Designing an antibody Fv against ribosomal protein bS6

The target was small ribosomal subunit protein bS6 from Candidatus Desantisbacteria: MLRNYECVLVLDVVATDEEKEGIIQKIKEMLIQNQGEIEKVEEWGKRALAYSIKKKNEGNYLWLALKGNPELVKDMESYLKLNERILRHLILTRKVPAKIKIQKVKPKEMSANEQR

The starting Fv, numbered sequentially along its heavy (H:) and light (L:) chains, was: VH: QVQLVESGGGVVQPGRSLRLSCAASGFTFRVIDMHWVRQAPGKGLEWVALISHNSDEIYYADSVKGRFTISRDNSKNTVYLQVNTLRAEDTALYYCARENPFVSSGDRGSLDYWGQGTLVTVSS VL: QSVLTQPPSVSAAPGQMVTISCSGSSSNIGSNGVSWYQHLPGTAPKLLIYDNNKRRSGIPDRFSGSKSGTSVTLGITGLQTGDEADYYCGTWDSSSNTAVFGGGTKLTVL

Predicted structure:
Amino acid sequence: MLRNYECVLVLDVVATDEEKEGIIQKIKEMLIQNQGEIEKVEEWGKRALAYSIKKKNEGNYLWLALKGNPELVKDMESYLKLNERILRHLILTRKVPAKIKIQKVKPKEMSANEQR
Amino acid sequence: QVQLVESGGGVVQPGRSLRLSCAASGFTFRVIDMHWVRQAPGKGLEWVALISHNSDEIYYADSVKGRFTISRDNSKNTVYLQVNTLRAEDTALYYCARENPFVSSGDRGSLDYWGQGTLVTVSS
Amino acid sequence: QSVLTQPPSVSAAPGQMVTISCSGSSSNIGSNGVSWYQHLPGTAPKLLIYDNNKRRSGIPDRFSGSKSGTSVTLGITGLQTGDEADYYCGTWDSSSNTAVFGGGTKLTVL
């Protein structure tokens, strides 16, 4: 059964376009394996962190709305933990598709306070 | 480095066929939707066709339906355009372009990398 | 006939500002993100703006985009002679399941 997820990524600001794209492409590979798709991608841009992460005071925020089977989260967690350009990540289950959800998701609530 | 290299263009008579190819490198081709866009001499850009990453969605411009066939081979990182029953108005520079991976699945037609094009001239 | 309507040309002096409009319908601009492309003679088209107002990385912030209803606008400030090009808007049309472009706008600097 397919489920809806949100994923917030806090990327090192030095991550290149090629590195950011590689992350998206790897997520798309995992979605193919988990019968899913990216429903929405939003670049929230560079933002100050509430506190330092690995001696960084800012991050580039990327928000994704995803659909996939439950194994998607496990695959994504394994990949995201290993990517050195990702300072933090958060994956949440949602009950509604991204097209219904207002694009005013509040990224500040998800910034440097995320614990791993 | 993302690269798209088109080939297969040439001068052909009306009613003939060509097979255009686009070799892709520098990205994970098998997860990216691909497009063909053309530009006739002195004219603007005209979208031609789209093929989704797994070939399960294929769309054509009305001007080429029934005559052109888009396909892809993900093992070769290549997209093709079979251009049949060519007419004088098909004379154009044919670009291969990839779908921007940063847009939503429902928002198509954002083309972030283009090749330099291959010229098709349909002449008697 | 282009599905999306753009002025055929615009002009301004170096250092000035121009806007380029692109009008469509509810099935294209009204429902889908719009991209802007710069096409310099002898080169491939270059994506400037996607999703109405998002600059592609490496594009200077003097390029901007906005959407209102079924119309979008490309703004270019601080014009340089190197900005002289054709500019196209493009988007998806959900009613026909096709991508569509405007007819293009030739920007002349000076």
């Amino acid at each position: 059964m397919l489920r809806n997820y949100e994923c917030v990524l806090v990327l090192d600001v030095v991550a290149t376009d090629e590195e950011k794209e590689g992350i998206i492409q790897k997520i798309k590979e995992m979605l193919i394996q988990n019968q899913g798709e990216i429903e929405k991608v939003e670049e929230w841009g560079k933002r100050a962190l509430a506190y330092s992460i690995k001696k960084k005071n800012e991050g580039n925020y990327l928000w994704l709305a995803l659909k996939g089977n439950p194994e998607l989260v496990k695959d994504m967690e394994s990949y995201l933990k290993l990517n050195e350009r990702i300072l933090r990540h958060l994956i949440l289950t949602r009950k509604v598709p991204a097209k219904i959800k207002i694009q005013k998701v509040k990224p500040k609530e998800m910034s440097a306070n995320e614990q791993r | 480095q993302v690269q798209l290299v088109e080939s297969g263009g040439g001068v052909v008579q009306p009613g003939r066929s060509l097979r255009l190819s686009c070799a892709a490198s520098g990205f994970t081709f098998r997860v990216i939707d691909m497009h063909w866009v053309r530009q006739a001499p002195g004219k603007g850009l005209e979208w031609v066709a789209l093929i989704s990453h797994n070939s399960d969605e294929i769309y054509y411009a009305d001007s080429v339906k029934g005559r052109f066939t888009i396909s892809r081979d993900n093992s070769k990182n290549t997209v093709y355009l079979q251009v049949n029953t060519l007419r004088a108005e098909d004379t154009a520079l044919y670009y291969c372009a990839r779908e921007n991976p940063f847009v939503s699945s429902g928002d198509r037609g954002s083309l972030d990398y283009w090749g330099q094009g291959t010229l098709v001239t349909v002449s008697s | 006939q282009s599905v999306l309507t753009q002025p055929p040309s615009v002009s301004a002096a170096p250092g000035q500002m121009v806007t380029i409009s692109c009008s469509g319908s509810s099935s294209n601009i009204g429902s889908n993100g719009v991209s802007w492309y710069q096409h310099l003679p002898g080169t491939a088209p270059k994506l400037l703006i996607y999703d109405n107002n998002k600059r592609r990385s490496g594009i200077p912030d003097r390029f901007s985009g906005s959407k209102s209803g079924t119309s979008v606008t490309l703004g270019i400030t601080g014009l340089q002679t190197g900005d002289e090009a054709d500019y196209y808007c493009g988007t998806w049309d959900s009613s026909s399941n096709t991508a569509v472009f405007g007819g293009g706008t030739k920007l002349t600097v000076l």

All structures and effects on binding here came from computation, not from experiment.

The first variant made three swaps in CDR-H3: H:F102->Y, H:S104->K and H:S105->H. H:F102 had rested on the target's helical K20, E21 and I24 (target residues carry no prefix), while the serines hydrogen-bonded to the strand backbone at E39 and I38. The swaps were expected to weaken the complex greatly. No reliable bound structure emerged, and the starting design remained the incumbent. Larger side chains may have crowded the strand, but no single swap could be blamed.

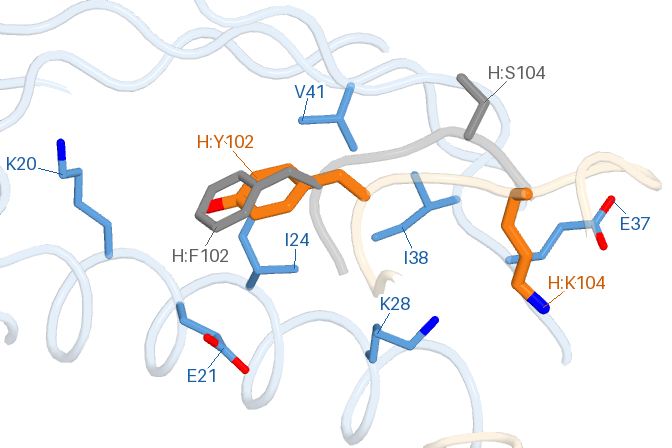
H:F102->Y and H:S104->K near target K20, E21, I24 and I38, with old side chains gray, new ones orange and target residues blue. Here and below, any dashes link polar atoms that lie close in one sampled model; the text counts only contacts that most of the models share.

H:P101->V replaced a CDR-H3 proline that lay against target E21. Placed in the incumbent, it shifted predicted binding favorably and was kept. The binder settled into a different pose, with valine reaching both E21 and I24. Its branched side chain probably suited the nonpolar I24, and removing the proline ring may also have freed the loop.

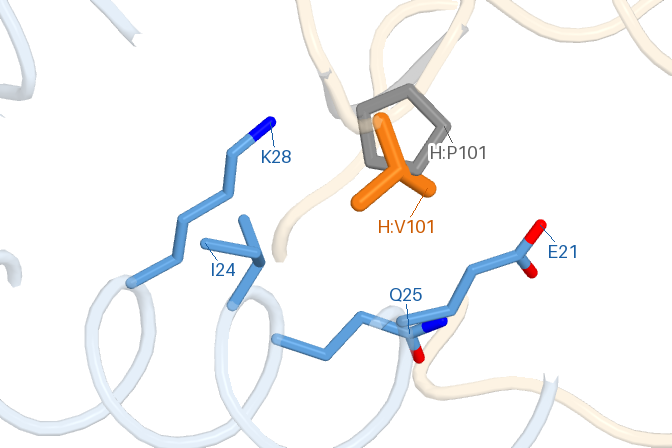
H:P101->V with target E21, I24, Q25 and K28.

Next came H:R30->H, H:F102->Q and H:S105->D. In CDR-H1, H:R30 had formed a salt bridge with target E29; H:F102 touched K20, E21, I24 and now E43, and H:S105 hydrogen-bonded to E37. The binder bearing these swaps was predicted to stick far worse than the incumbent and was dropped. Its placement was too uncertain to read contacts from. Losing a positive charge and adding a negative one plausibly hurt on this acidic surface.

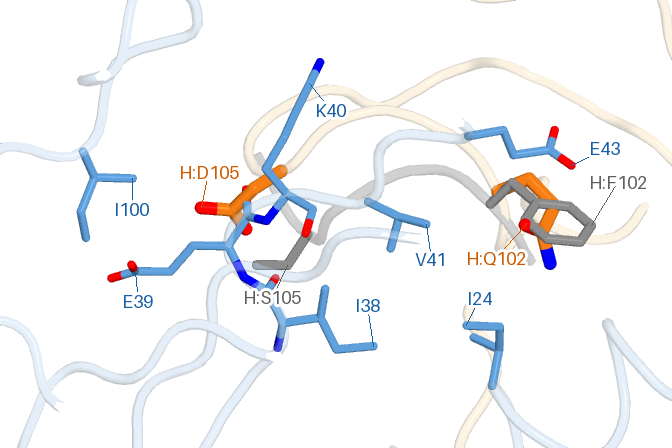
H:S105->D and H:F102->Q laid onto the earlier design's pose, near target I24, I38, E39 and E43.

H:E99->D shortened a CDR-H3 residue with no consistent target contact, and H:V101->P replaced the valine lying on E21 and I24. The pair was flagged for a predicted affinity loss and set aside. H:D99 made no lasting contact either, and proline reached only E21. As the pose moved, H:F102 lost its contact with E43, H:S104 its packing on E39 and H:S105 its hydrogen bond to E37. The proline was the likelier cause, since it had already fared worse than valine.

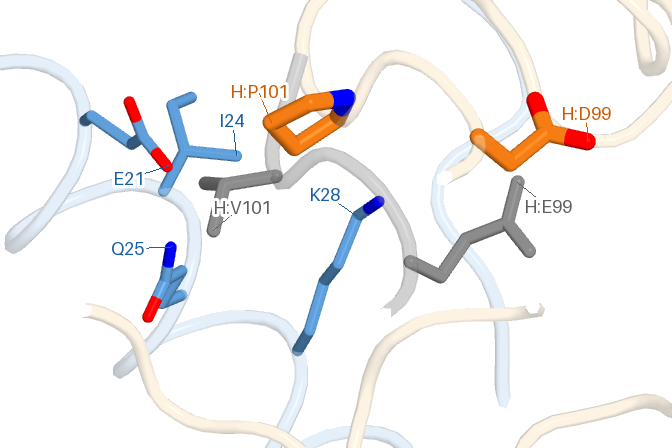
H:V101->P and H:E99->D with target E21, I24, Q25 and K28.

Another variant combined H:V101->P, at the same contact with E21 and I24, with L:N97->D at a CDR-L3 position that did not engage the target. These swaps were expected to weaken the complex, and the incumbent stayed. L:D97 found no partner, proline again missed I24, and the altered pose separated H:F102 from E43. The recurring pattern suggested that position 101 helped seat the whole loop.

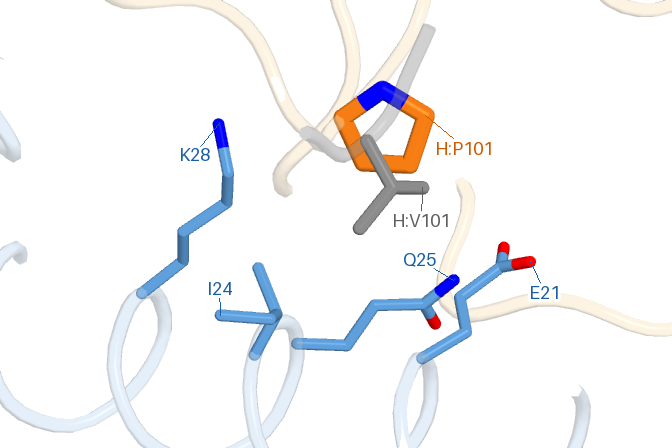
H:V101->P near target E21, I24, Q25 and K28.

H:F27->E and H:T28->Q changed neighbors in CDR-H1. H:F27 had only grazed target Q25, whereas H:T28 made backbone and side-chain hydrogen bonds to Q25 and rested on Q25 and E29. In the incumbent, the swaps shifted modelled binding very unfavorably and were discarded. No trustworthy pose was found. A phenylalanine here commonly supports the fold of CDR-H1, so glutamate may have disturbed the loop while bringing negative charge toward an acidic helix.

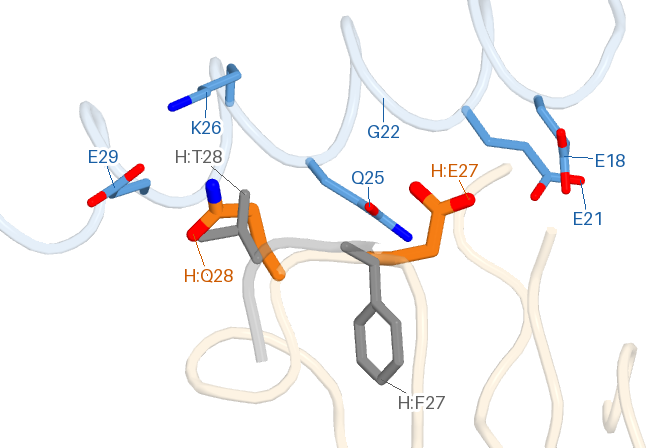
H:T28->Q and H:F27->E near target E21, Q25, K26 and E29.

H:I32->F enlarged a CDR-H1 residue that had brushed target Q25 and K28, and H:G106->K added a side chain where CDR-H3 had no stable contact. The binder bearing both was predicted to stick better and became the incumbent. H:F32 packed against Q25, which H:T28 ceased to pack against, and H:K106 lightly touched E39. The ring may have covered Q25 more fully, and lysine may have suited the acidic strand, but their shares could not be separated.

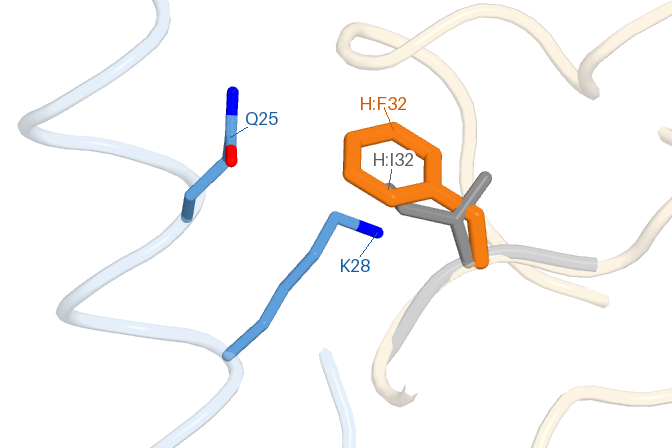
H:I32->F with target Q25 and K28.

H:R98->H altered the CDR-H3 arginine that formed a salt bridge with target E21, and L:K54->H a CDR-L2 lysine at the fringe of E42 and E43. The pair was flagged for a large predicted affinity loss and rejected. Neither histidine held a contact. H:Y113 gained a hydrogen bond and L:R56 a salt bridge to E21, but H:V101 left E21 and H:S104 lost its bond to the E39 backbone. Histidine, shorter and mostly uncharged, was probably a poor partner for these glutamates.

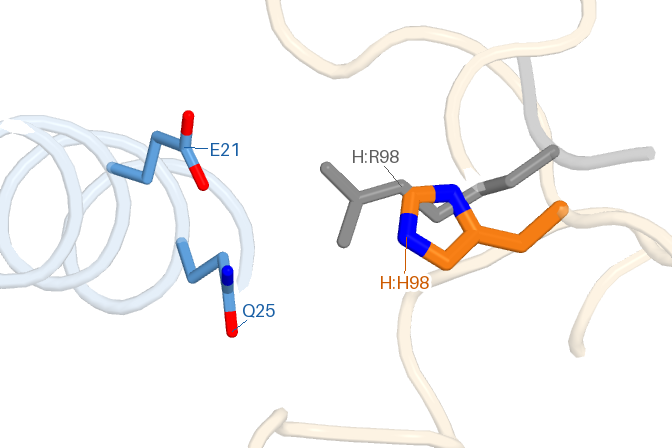
H:R98->H with target E21 and Q25.

H:V31->S was paired with H:S104->R. In CDR-H1, H:V31 had nestled against the target's K28, E29 and I32, while H:S104 lay on I38 and E39 and bonded to the E39 backbone. The swaps were expected to weaken the complex severely and were not kept. The binder could not be placed reliably. Serine may have given up useful nonpolar contact, and arginine, like the earlier lysine at 104, may have been too long to fit against the strand.

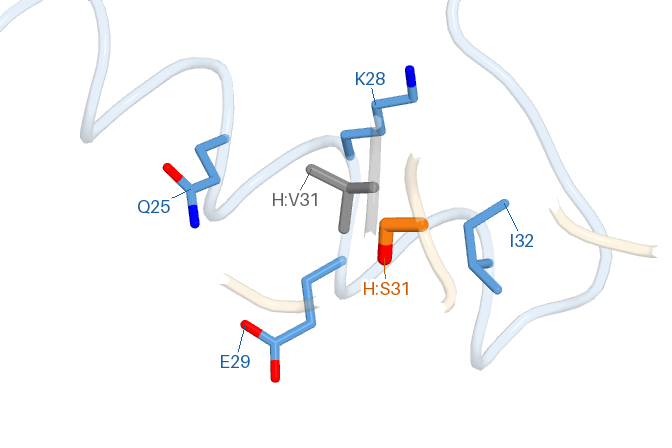
H:V31->S with target Q25, K28, E29 and I32.

L:Y50->W replaced a framework tyrosine that hydrogen-bonded to target E43. Placed in the incumbent, it left predicted binding about where it was, and tyrosine stayed. Tryptophan only skimmed E43 and H:F102 lost contact with that residue, while H:V101 gained a backbone hydrogen bond to K28. Either these changes offset one another or the tyrosine's bond contributed little.

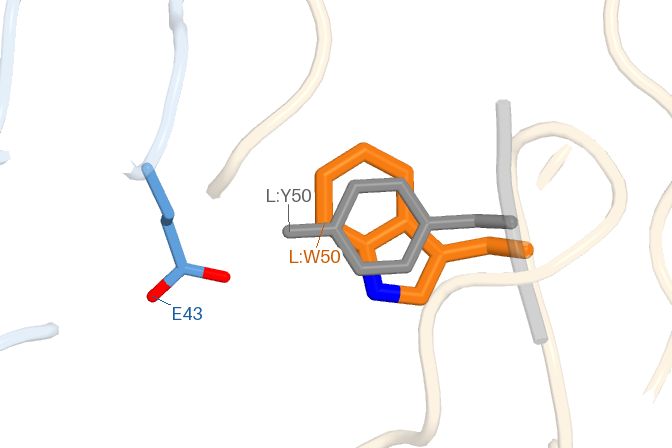
L:Y50->W beside target E43.

H:T28->I came with L:S57->N. The threonine had hydrogen-bonded to target Q25 through backbone and side chain and touched E29; the CDR-L2 serine had both bonded to and rested on D17. The binder bearing these swaps was predicted to stick better and became the incumbent. H:I28 kept the backbone bond and lay across Q25, K26 and E29, while L:N57 retained only packing on D17. An unfavorable approach of H:D112 to E21 also disappeared. Broader coverage of the helix and less repulsion may have outweighed the lost hydrogen bonds.

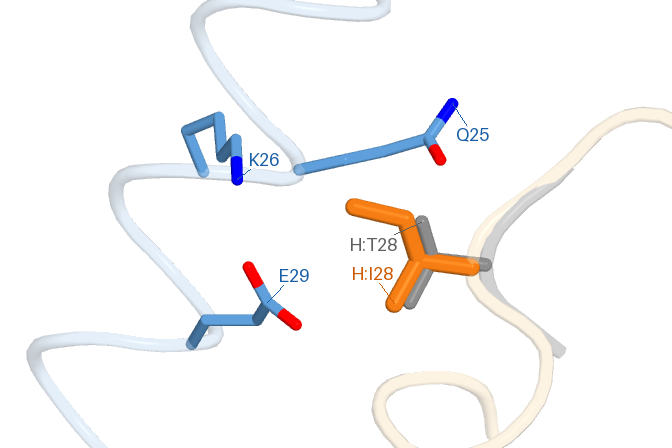
H:T28->I with target Q25, K26 and E29.

H:F102->K, made alone, replaced the ring that touched target K20, E21, I24 and E43. It was flagged for a large predicted affinity loss, and the incumbent stayed. No dependable pose resulted. In this sequence context, lysine apparently could not make up for the ring's packing.

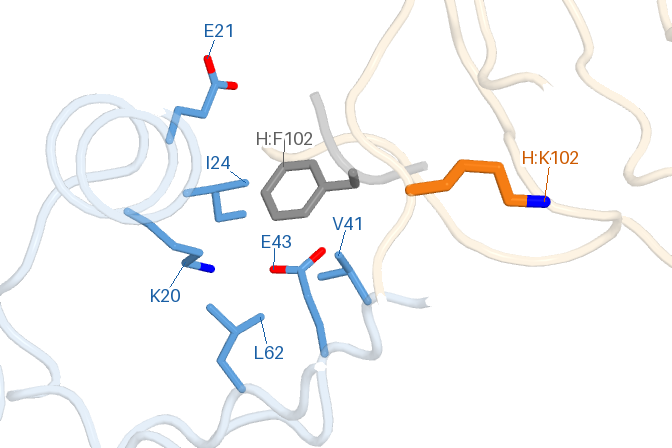
H:F102->K laid onto the earlier design's pose, near target K20, E21, I24 and E43.

H:I28->T and H:V101->P restored two starting residues, replacing an isoleucine on target Q25, K26 and E29 and a valine on E21 and I24. They were expected to weaken the complex and were dropped. Threonine regained its side-chain bond to Q25 but packed only on E29, proline missed I24, and H:D112 again approached E21. This fitted a preference for nonpolar coverage of the helix, although proline alone might have explained the loss.

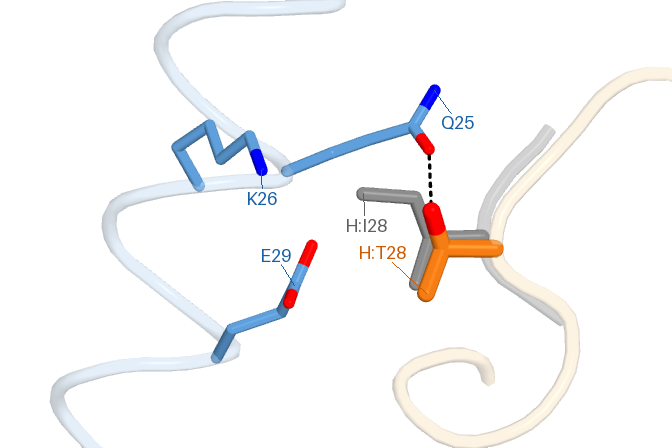
H:I28->T with target Q25, K26 and E29.

H:E99->N, H:F102->K and L:N57->S were then made together. H:E99 had no regular target contact, H:F102 lay on K20, E21, I24 and E43, and L:N57 touched D17. Placed in the incumbent, the swaps shifted predicted binding favorably, and all were kept. H:K102 formed salt bridges with D17 and E43 and packed on E43, despite the nearby positive K20. H:S105 gained packing on E37 and hydrogen bonds to the I38 backbone. H:N99 made no lasting contact, and L:S57 still touched D17.

The same lysine had fared very poorly alone, so its effect depended on one or both companions. Removing the charge at H:99 may have let the loop present lysine to the target's acids, but the contacts at 99 and 57 did not explain the reversal.

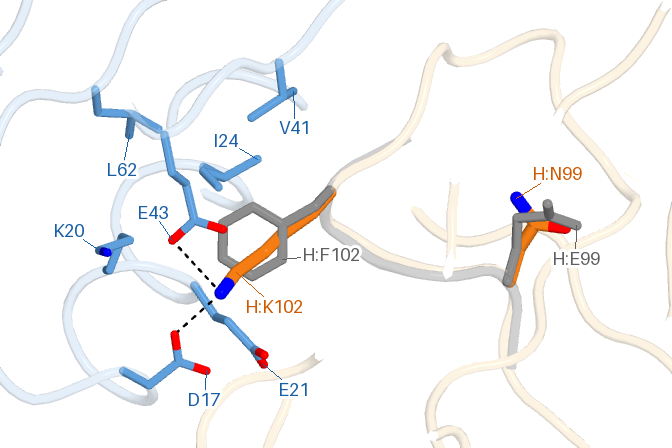
H:F102->K and H:E99->N with target D17, K20, E21 and E43.

H:V31->A trimmed the valine lying on target K28, E29 and I32, and H:K106->R replaced a lysine that now formed a salt bridge with E37. The binder bearing them was predicted to stick far worse, so the incumbent stayed. No credible pose was obtained. Arginine preserved the charge and the earlier serine at 31 had also accompanied a collapse, which pointed to the smaller side chain, though neither swap at 31 was tested alone.

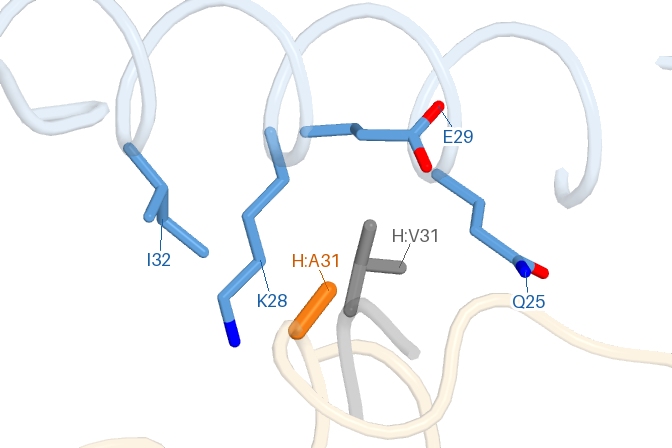
H:V31->A with target Q25, K28, E29 and I32.

The best design overall carried H:T28->I, H:I32->F, H:E99->N, H:P101->V, H:F102->K and H:G106->K. It had a confidently modelled interface and was predicted to bind far better than the start: VH: QVQLVESGGGVVQPGRSLRLSCAASGFIFRVFDMHWVRQAPGKGLEWVALISHNSDEIYYADSVKGRFTISRDNSKNTVYLQVNTLRAEDTALYYCARNNVKVSSKDRGSLDYWGQGTLVTVSS VL: QSVLTQPPSVSAAPGQMVTISCSGSSSNIGSNGVSWYQHLPGTAPKLLIYDNNKRRSGIPDRFSGSKSGTSVTLGITGLQTGDEADYYCGTWDSSSNTAVFGGGTKLTVL

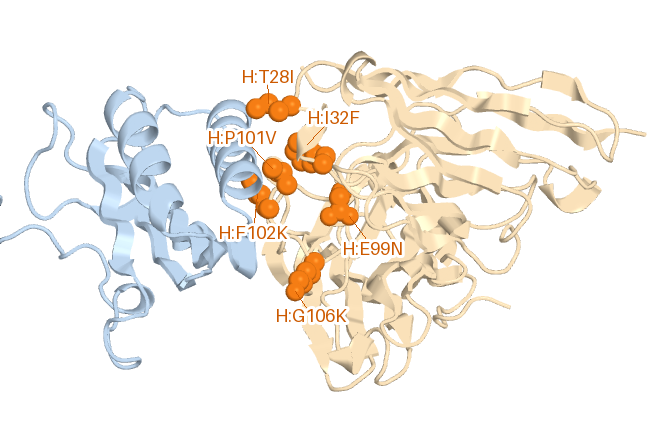
The final complex, with the target pale blue, the binder pale orange and side chains differing from the start as orange spheres.

The predictions favored nonpolar side chains along the target's helix: H:I28 and H:F32 around Q25, H:V31 against K28, E29 and I32, and H:V101 on E21 and I24. They also favored long positive side chains facing its acids, with H:R30 at E29, H:R98 at E21, H:K106 at E37 and L:K54 at E42. H:K102, between D17 and E43, was favored only in the company of H:N99 and L:S57. Small serines at H:104 and H:105 suited the strand, where H:S105 bonded to the I38 backbone, while L:50 tolerated either tyrosine or tryptophan.

The predictions argued most clearly against proline at H:101 and against introducing lysine at H:102 on its own. From combined swaps, they also cautioned against shrinking H:V31, enlarging the serines, adding acids at H:27 or H:105, and trading the positive residues for histidine.